Nanobody edits on the surface of a thioredoxin-like protein

The binder covers the exposed side of a helix, and part of a neighbouring strand, on a bacterial thioredoxin-like fold domain-containing protein. This surface mixes charged, polar and nonpolar side chains.

Target sequence: MKKIQVLGPGCAKCSQTAEMITAAALKQKVEVEVTKVTDLKVMLSFGILSTPAVVVEGTLVHSGSVPKLEQILDWLKPYPLRRPLVRLRPC

Starting nanobody: QVQLQESGGGLVQAGDSLRLSCAASGRTFGISAMGWFRQAPGKEREFVAGIFWSIGYTHYADFVKGRFTISRDNVKNTVYLQMNSLKPEDTAVYYCAASDSVTNYRRAERYEYWGQGTQVTVSS

The predicted pose of the binder on its target:
Amino acid sequence: MKKIQVLGPGCAKCSQTAEMITAAALKQKVEVEVTKVTDLKVMLSFGILSTPAVVVEGTLVHSGSVPKLEQILDWLKPYPLRRPLVRLRPC
Amino acid sequence: QVQLQESGGGLVQAGDSLRLSCAASGRTFGISAMGWFRQAPGKEREFVAGIFWSIGYTHYADFVKGRFTISRDNVKNTVYLQMNSLKPEDTAVYYCAASDSVTNYRRAERYEYWGQGTQVTVSS
């Protein structure tokens, strides 16, 4: 079971992101645990400067926007992410 | 702080339709999962249908088999369950539930907010 965390202050975009990941996993028949994390210390530990951010199996893979479905599907593949990238920076 | 109020239950005959409503009030921001559960006498409460509030993704228990449809009205903060082709085995108290998490959305213990329930009785 893949563990995915959505980090942020509990905003609408964070909820939307968690919902999108969970729905995509259901459609792909992938078992995931998606949690929303609002703890500022946790966000700082990953160096997150903008939210929503996505952590897959302890690795930061996305920040600063609601992810696209294509990105979500990549995170749900059975292989570990080889080179996770933080593609977005604070405005 | 979220209050849920169900309505629309009643006594109907097999093959009839009913529409249940669940109005949410209070501090509803942050709610992500809403859904319907049911409990027949002597049985455990079971998942019927759910919706992810922000994206509108719907999901159903296998026994629904296309007979029920869940929907929402964002303006009224209301969730509906349209129940068609009702069978006597659908007889139960139907509960509306809400959670700020989508994790394990089919498990009743994951829901923080519950309505009082509305009785649906289907006679043959």

Numbering runs sequentially along each chain, not by an antibody scheme. All structures and outcomes here are model predictions, untested by experiment.

At the start, binder S32 in CDR1 hydrogen-bonds to target E19. In CDR2, binder F52, S54, I55 and Y57 lie along the target helix from Q16 to K27. In CDR3, binder D100 and T103 bond to the target strand at K36 and V34, while V102 and Y105 touch target T22 and L26. Edits are always to the binder, and each mutant is compared with the best design so far, called the reference.

1. S54→H in CDR2 gives a better predicted binder. Serine touches target Q16 and bonds to target E19 through both backbone and side chain. Histidine keeps all of this and also reaches target A12 and S15, so the gain probably comes from covering more of the helix. This mutant becomes the reference.

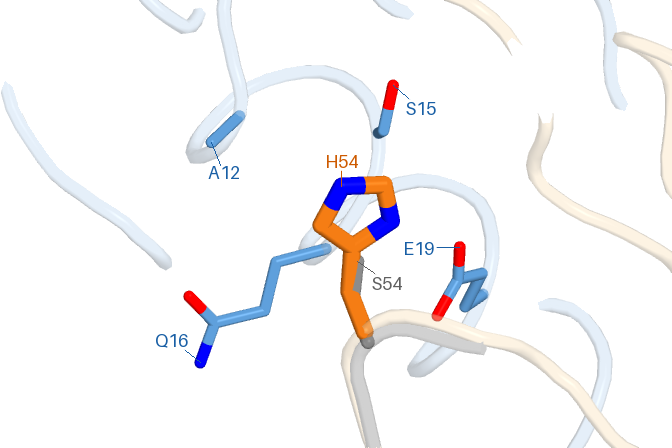
S54→H beside target A12, S15, Q16 and E19, with the old side chain gray, the new one orange and target residues blue. Dashes in these pictures mark polar contacts in a single prediction; only those that persist from model to model count as bonds in the text.

2. H54→L with Y57→V, both in CDR2, brings a predicted gain. Leucine gives up target A12 and the side-chain bond to E19, but retains the backbone bond and lies against S15, Q16 and E19. Valine keeps target A23 while releasing L26 and K27, and binder H59 picks up L26. Neither edit can be credited alone, and both enter the reference.

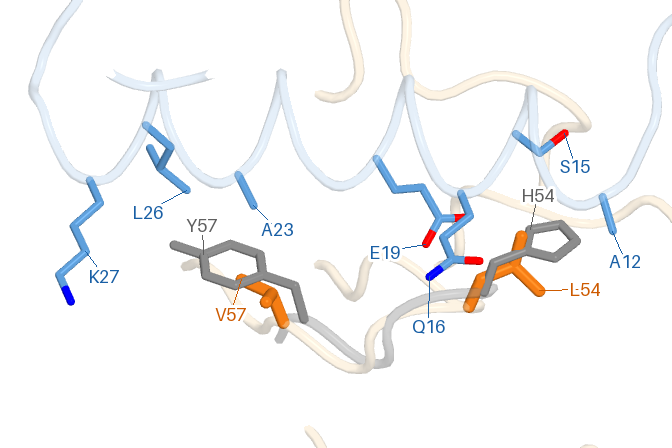
H54→L and Y57→V with target A12, S15, Q16, E19, A23, L26 and K27.

3. S32→E in CDR1 with I55→V in CDR2 leaves predicted binding about level. Glutamate trades serine's hydrogen bond to target E19 for one to S15 and a salt bridge with K36. Valine preserves isoleucine's contacts with target E19 and M20. The salt bridge may be offset by placing one acid beside another. The reference stays.

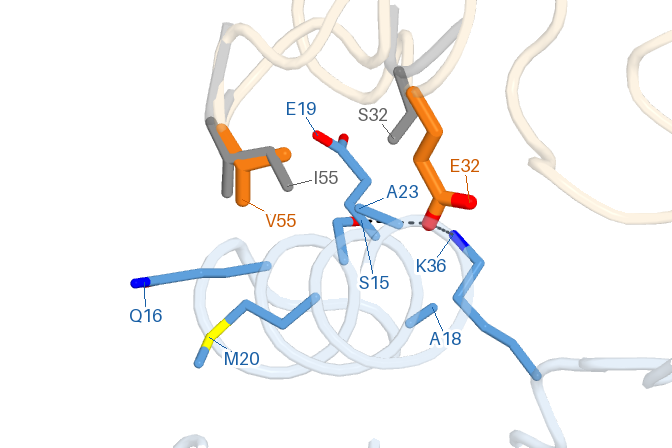
S32→E and I55→V with target S15, Q16, A18, E19, M20, A23 and K36.

4. The CDR3 pair D100→L and Y105→I is a predicted loss. The backbone bond from position 100 to target K36 disappears, and leucine finds no lasting partner. Isoleucine only grazes target L26, whereas tyrosine rested on T22. Binder T103 also loses its bond to target V34, suggesting a looser hold on the strand. Neither edit is kept.

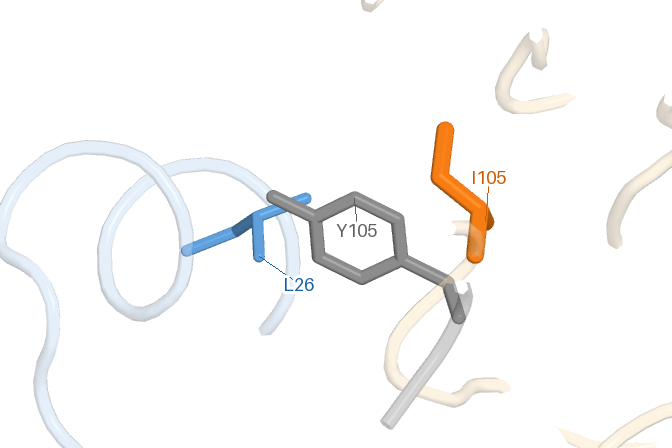
Y105→I near target L26, with the old binder overlaid on the new pose.

5. With W53→N and H59→F in CDR2, the mutant is a much poorer predicted binder. Position 53 hardly meets target E19 in either form, and phenylalanine adds target A23 to histidine's L26 contact. Binder S32 loses its bond to target E19, but the contacts at the edited sites do not explain so large a drop. Both edits are dropped.

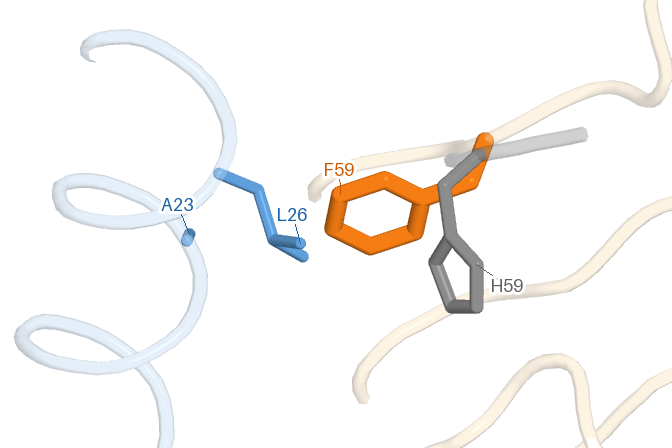
H59→F beside target A23 and L26.

6. V102→P in CDR3 causes a large predicted loss. Valine sits against target A18, E19 and T22, while proline misses T22. Binder Y105 also leaves T22, and binder T103 leaves target T35. Proline restricts the backbone and lacks an amide hydrogen, so it may distort the loop. Valine stays.

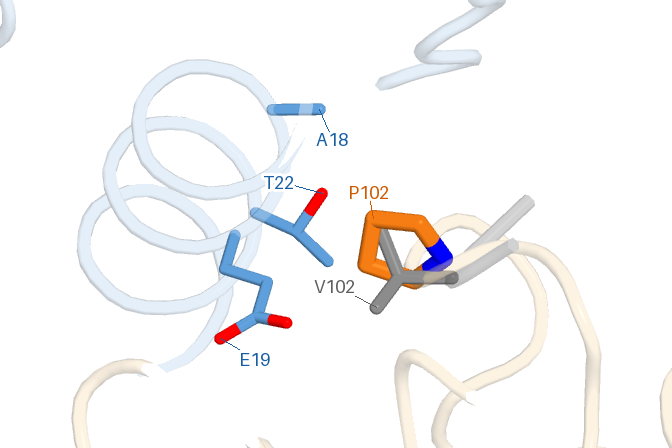
V102→P with target A18, E19 and T22.

7. Combining F52→W in CDR2 with Y105→S in CDR3 makes a far poorer predicted binder. Tryptophan keeps target E19, T22 and A23 and adds L26, but serine offers no stable replacement for tyrosine's T22 contact. The nanobody shifts, and binder R107 forms a salt bridge with target E31. The bulkier ring or the missing tyrosine could unsettle the fit. The reference stands.

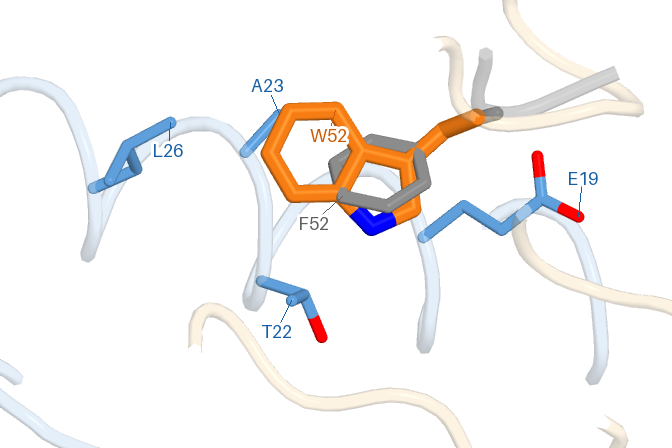
F52→W with target E19, T22, A23 and L26.

8. A large predicted loss follows S32→G in CDR1 with T103→Y in CDR3. In the reference, serine bonds to target E19, and threonine bonds to the backbone of target V34 and touches T35. The mutant cannot be placed reliably, so its contacts are unknown. Losing a hydroxyl or crowding the strand might be responsible. Neither edit is retained.

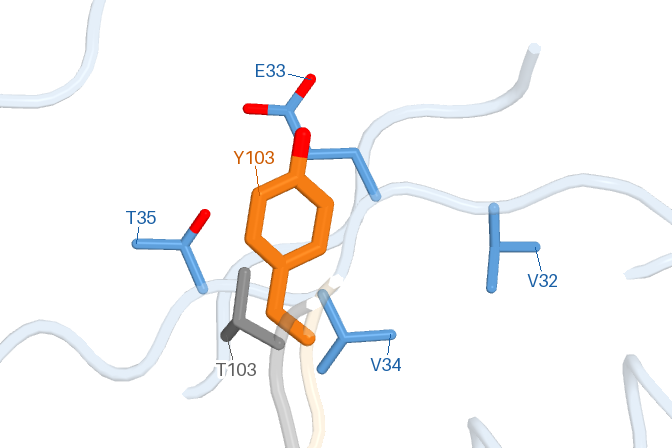
T103→Y with target V32, E33, V34 and T35.

9. S32→T in CDR1 with F52→Y in CDR2 is also a much poorer predicted binder. The edits add only a methyl to the serine that bonds to target E19 and a hydroxyl to the ring lying on target E19, T22 and A23. Yet no dependable binding position emerges, which hints at a tight fit at one or both sites. The reference is unchanged.

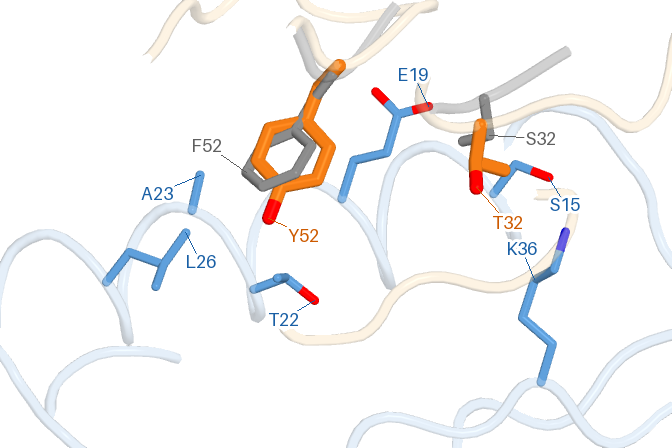
S32→T and F52→Y with target S15, E19, T22, A23, L26 and K36.

10. L54→I in CDR2 with V102→A in CDR3 produces a steep predicted loss. Isoleucine reproduces leucine's contacts with target S15, Q16 and E19. Alanine keeps target A18 and E19, but its nonpolar contact with T22 gives way to a backbone hydrogen bond. Reduced bulk at 102 is a plausible cause, although the edits are not separated. Both are discarded.

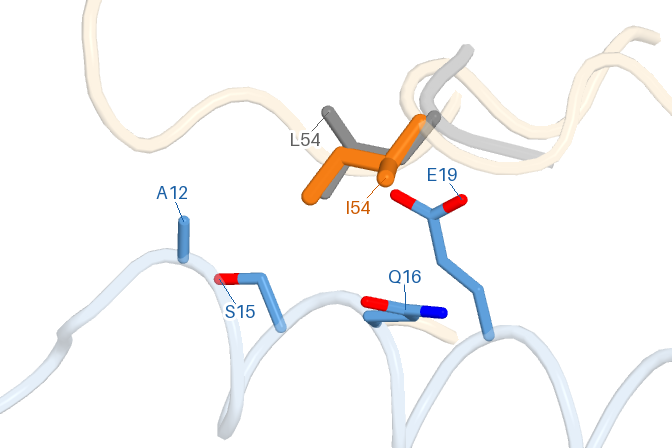
L54→I with target A12, S15, Q16 and E19.

11. On its own, H59→Y in CDR2 yields a far poorer predicted binder. Both rings touch target L26, but elsewhere the bonds from binder S32 to target E19 and from binder D100 to target K36 vanish. Together with mutant 5, this suggests that a larger ring here disturbs how the nanobody sits. Histidine stays.

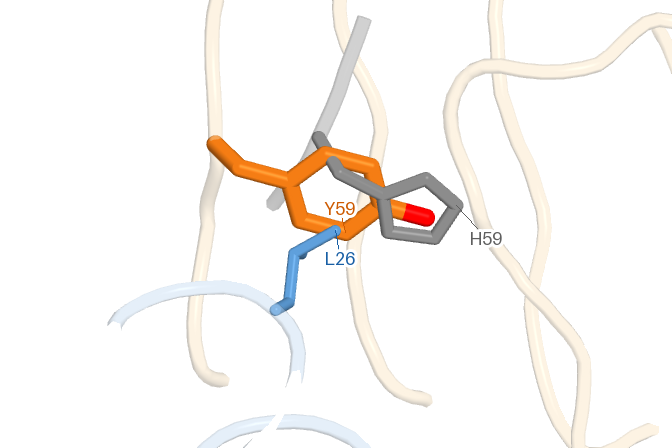
H59→Y next to target L26.

12. F52→N in CDR2 with V102→S in CDR3 brings a large predicted loss. The original nonpolar side chains together cover target A18, E19, T22 and A23. With smaller, polar replacements, the modelled placement is too uncertain to read contacts from. Stripping the hydrophobic cover from this stretch of helix is a likely reason. Neither edit goes forward.

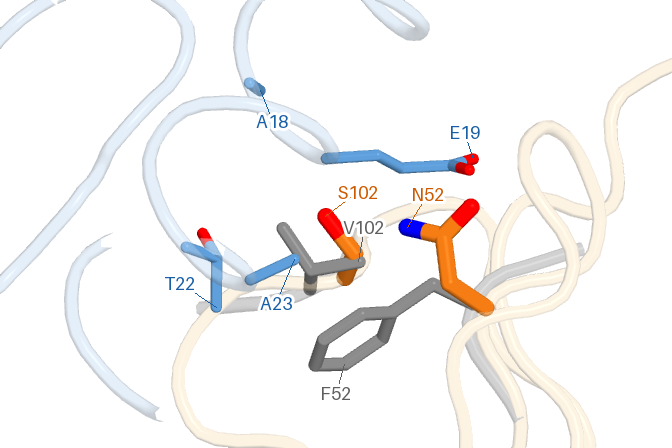
F52→N and V102→S with target A18, E19, T22 and A23, the mutant overlaid on the earlier design's pose.

13. F52→Y in CDR2 with Y105→L in CDR3 makes a much poorer predicted binder. The new tyrosine holds target T22 and A23 but loses E19, and leucine meets target L26 instead of T22. Binder S32 and D100 lose their bonds to target E19 and K36. F52→Y also appears in mutant 9, making it a suspect, though it is never tried alone. The reference stands.

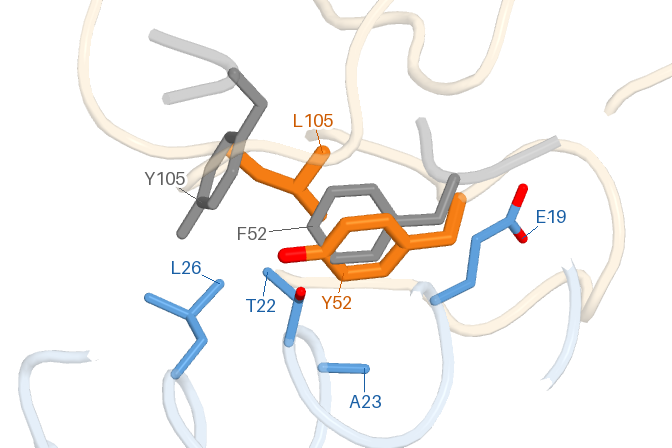
F52→Y and Y105→L with target E19, T22, A23 and L26.

14. The predicted loss is large for L54→Y in CDR2 with Y105→D in CDR3. Tyrosine at 54 gains target A12 but loses Q16. Aspartate abandons target T22 and lies near target E31, where like charges may repel. Binder D100 and T103 both lose their strand contacts. Neither edit is kept.

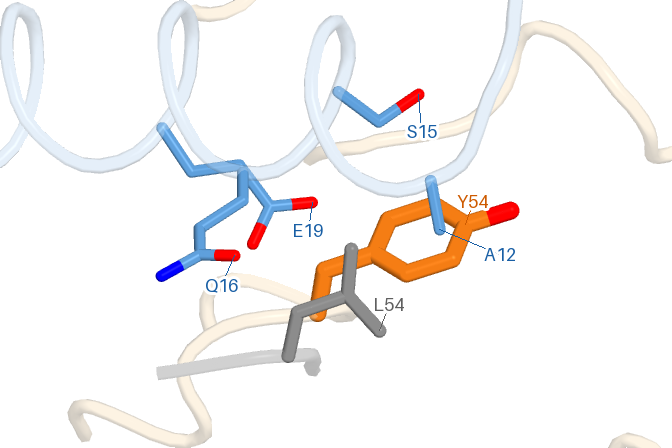
L54→Y with target A12, S15, Q16 and E19.

15. S32→H in CDR1 gives a far poorer predicted binder. Histidine keeps the bond to target E19, adds one to K36 and touches S15. However, binder L54, H59 and D100 lose target Q16, L26 and K36, respectively. The ring may win its local contacts at the expense of the wider fit. Serine stays.

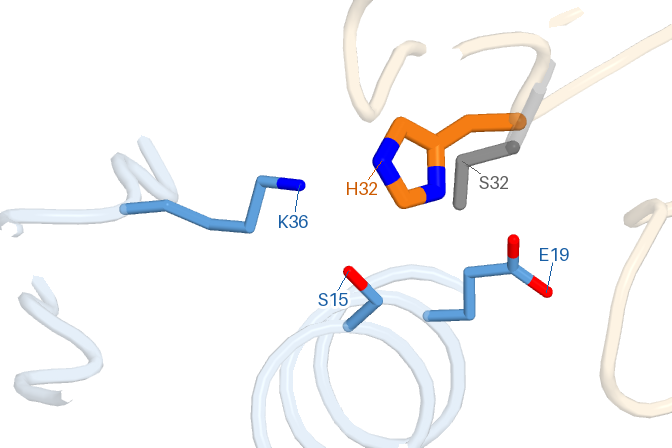
S32→H with target S15, E19 and K36.

16. Reverting with L54→S in CDR2 is a large predicted loss. Serine regains a side-chain bond to target E19, but of leucine's cover over S15, Q16 and E19, only Q16 remains. As in mutant 1, covering the helix appears to be worth more than serine can offer. Leucine is retained.

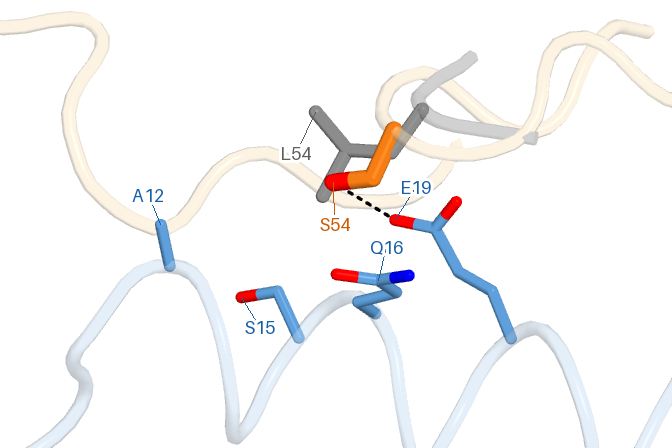
L54→S with target A12, S15, Q16 and E19.

17. L54→E in CDR2 with V102→L in CDR3 gives a better predicted binder. Glutamate keeps leucine's contacts and extends to target A12, forming no salt bridge. L102 covers target A18, E19 and T22, as valine did. Binder G30 and S32 gain bonds to target K36, while T103 releases the strand. Longer side chains may fit the helix more fully, but their contributions cannot be separated. Both enter the reference.

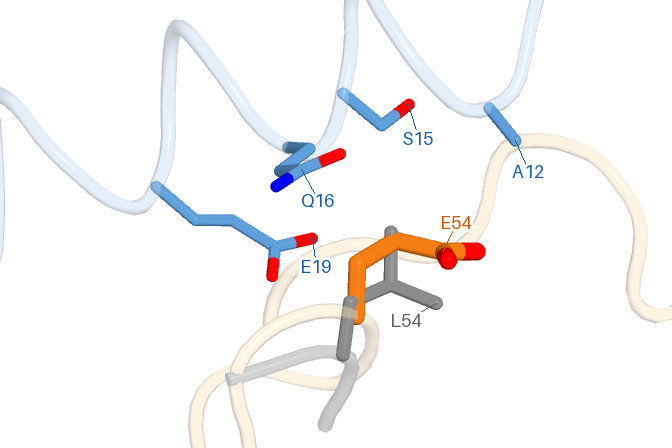
L54→E with target A12, S15, Q16 and E19.

18. S32→H in CDR1 with V57→Y in CDR2 leads to a large predicted loss. Histidine keeps serine's bonds to target E19 and K36, and tyrosine adds target L26 to A23. Backbone bonds from binder G30 to target K36 and from binder W53 to target E19 disappear. Mutant 15 points toward histidine as a cause, leaving tyrosine's share unknown. Both edits are dropped.

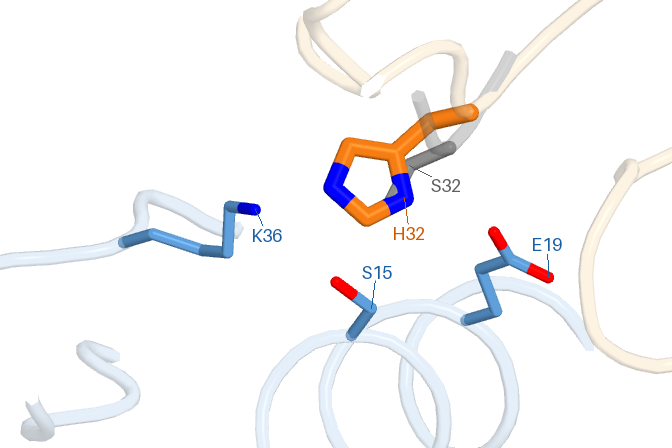
S32→H beside target S15, E19 and K36.

The best design overall is mutant 17, which differs from the start by S54→E, Y57→V and V102→L. It is a far better predicted binder than the starting nanobody, although its modelled interface carries only moderate confidence.

Final nanobody: QVQLQESGGGLVQAGDSLRLSCAASGRTFGISAMGWFRQAPGKEREFVAGIFWEIGVTHYADFVKGRFTISRDNVKNTVYLQMNSLKPEDTAVYYCAASDSLTNYRRAERYEYWGQGTQVTVSS

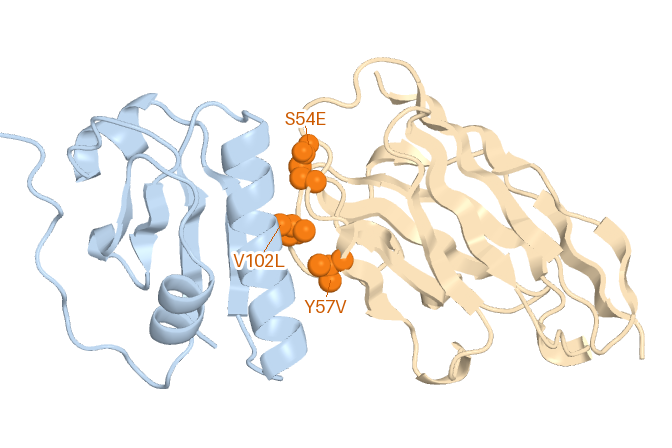
The final complex, with the target pale blue, the binder pale orange and side chains that differ from the start as orange spheres.

The predictions favor a binder centred on target E19, which receives backbone hydrogen bonds from binder positions 53 to 55 and a bond from binder S32. Target K36 provides a second polar anchor for binder G30, S32 and D100. Around these, they favor phenylalanine at binder 52 and leucine or valine at 102 to cover target A18 to A23. Position 54 does best with a side chain long enough to span target S15 to E19, such as histidine, leucine or glutamate. Aliphatic residues at 55 and 57 meet target M20 and A23, histidine at 59 meets L26, and tyrosine at 105 meets T22.

The predictions argue against histidine at binder 32, serine at 54, tyrosine at 59 and proline at 102, each tried alone. Evidence from paired edits also discourages replacing F52 or Y105, or shrinking residue 102. On this surface, an added contact is a poor guide to predicted binding, especially when it costs existing bonds to target E19 or K36.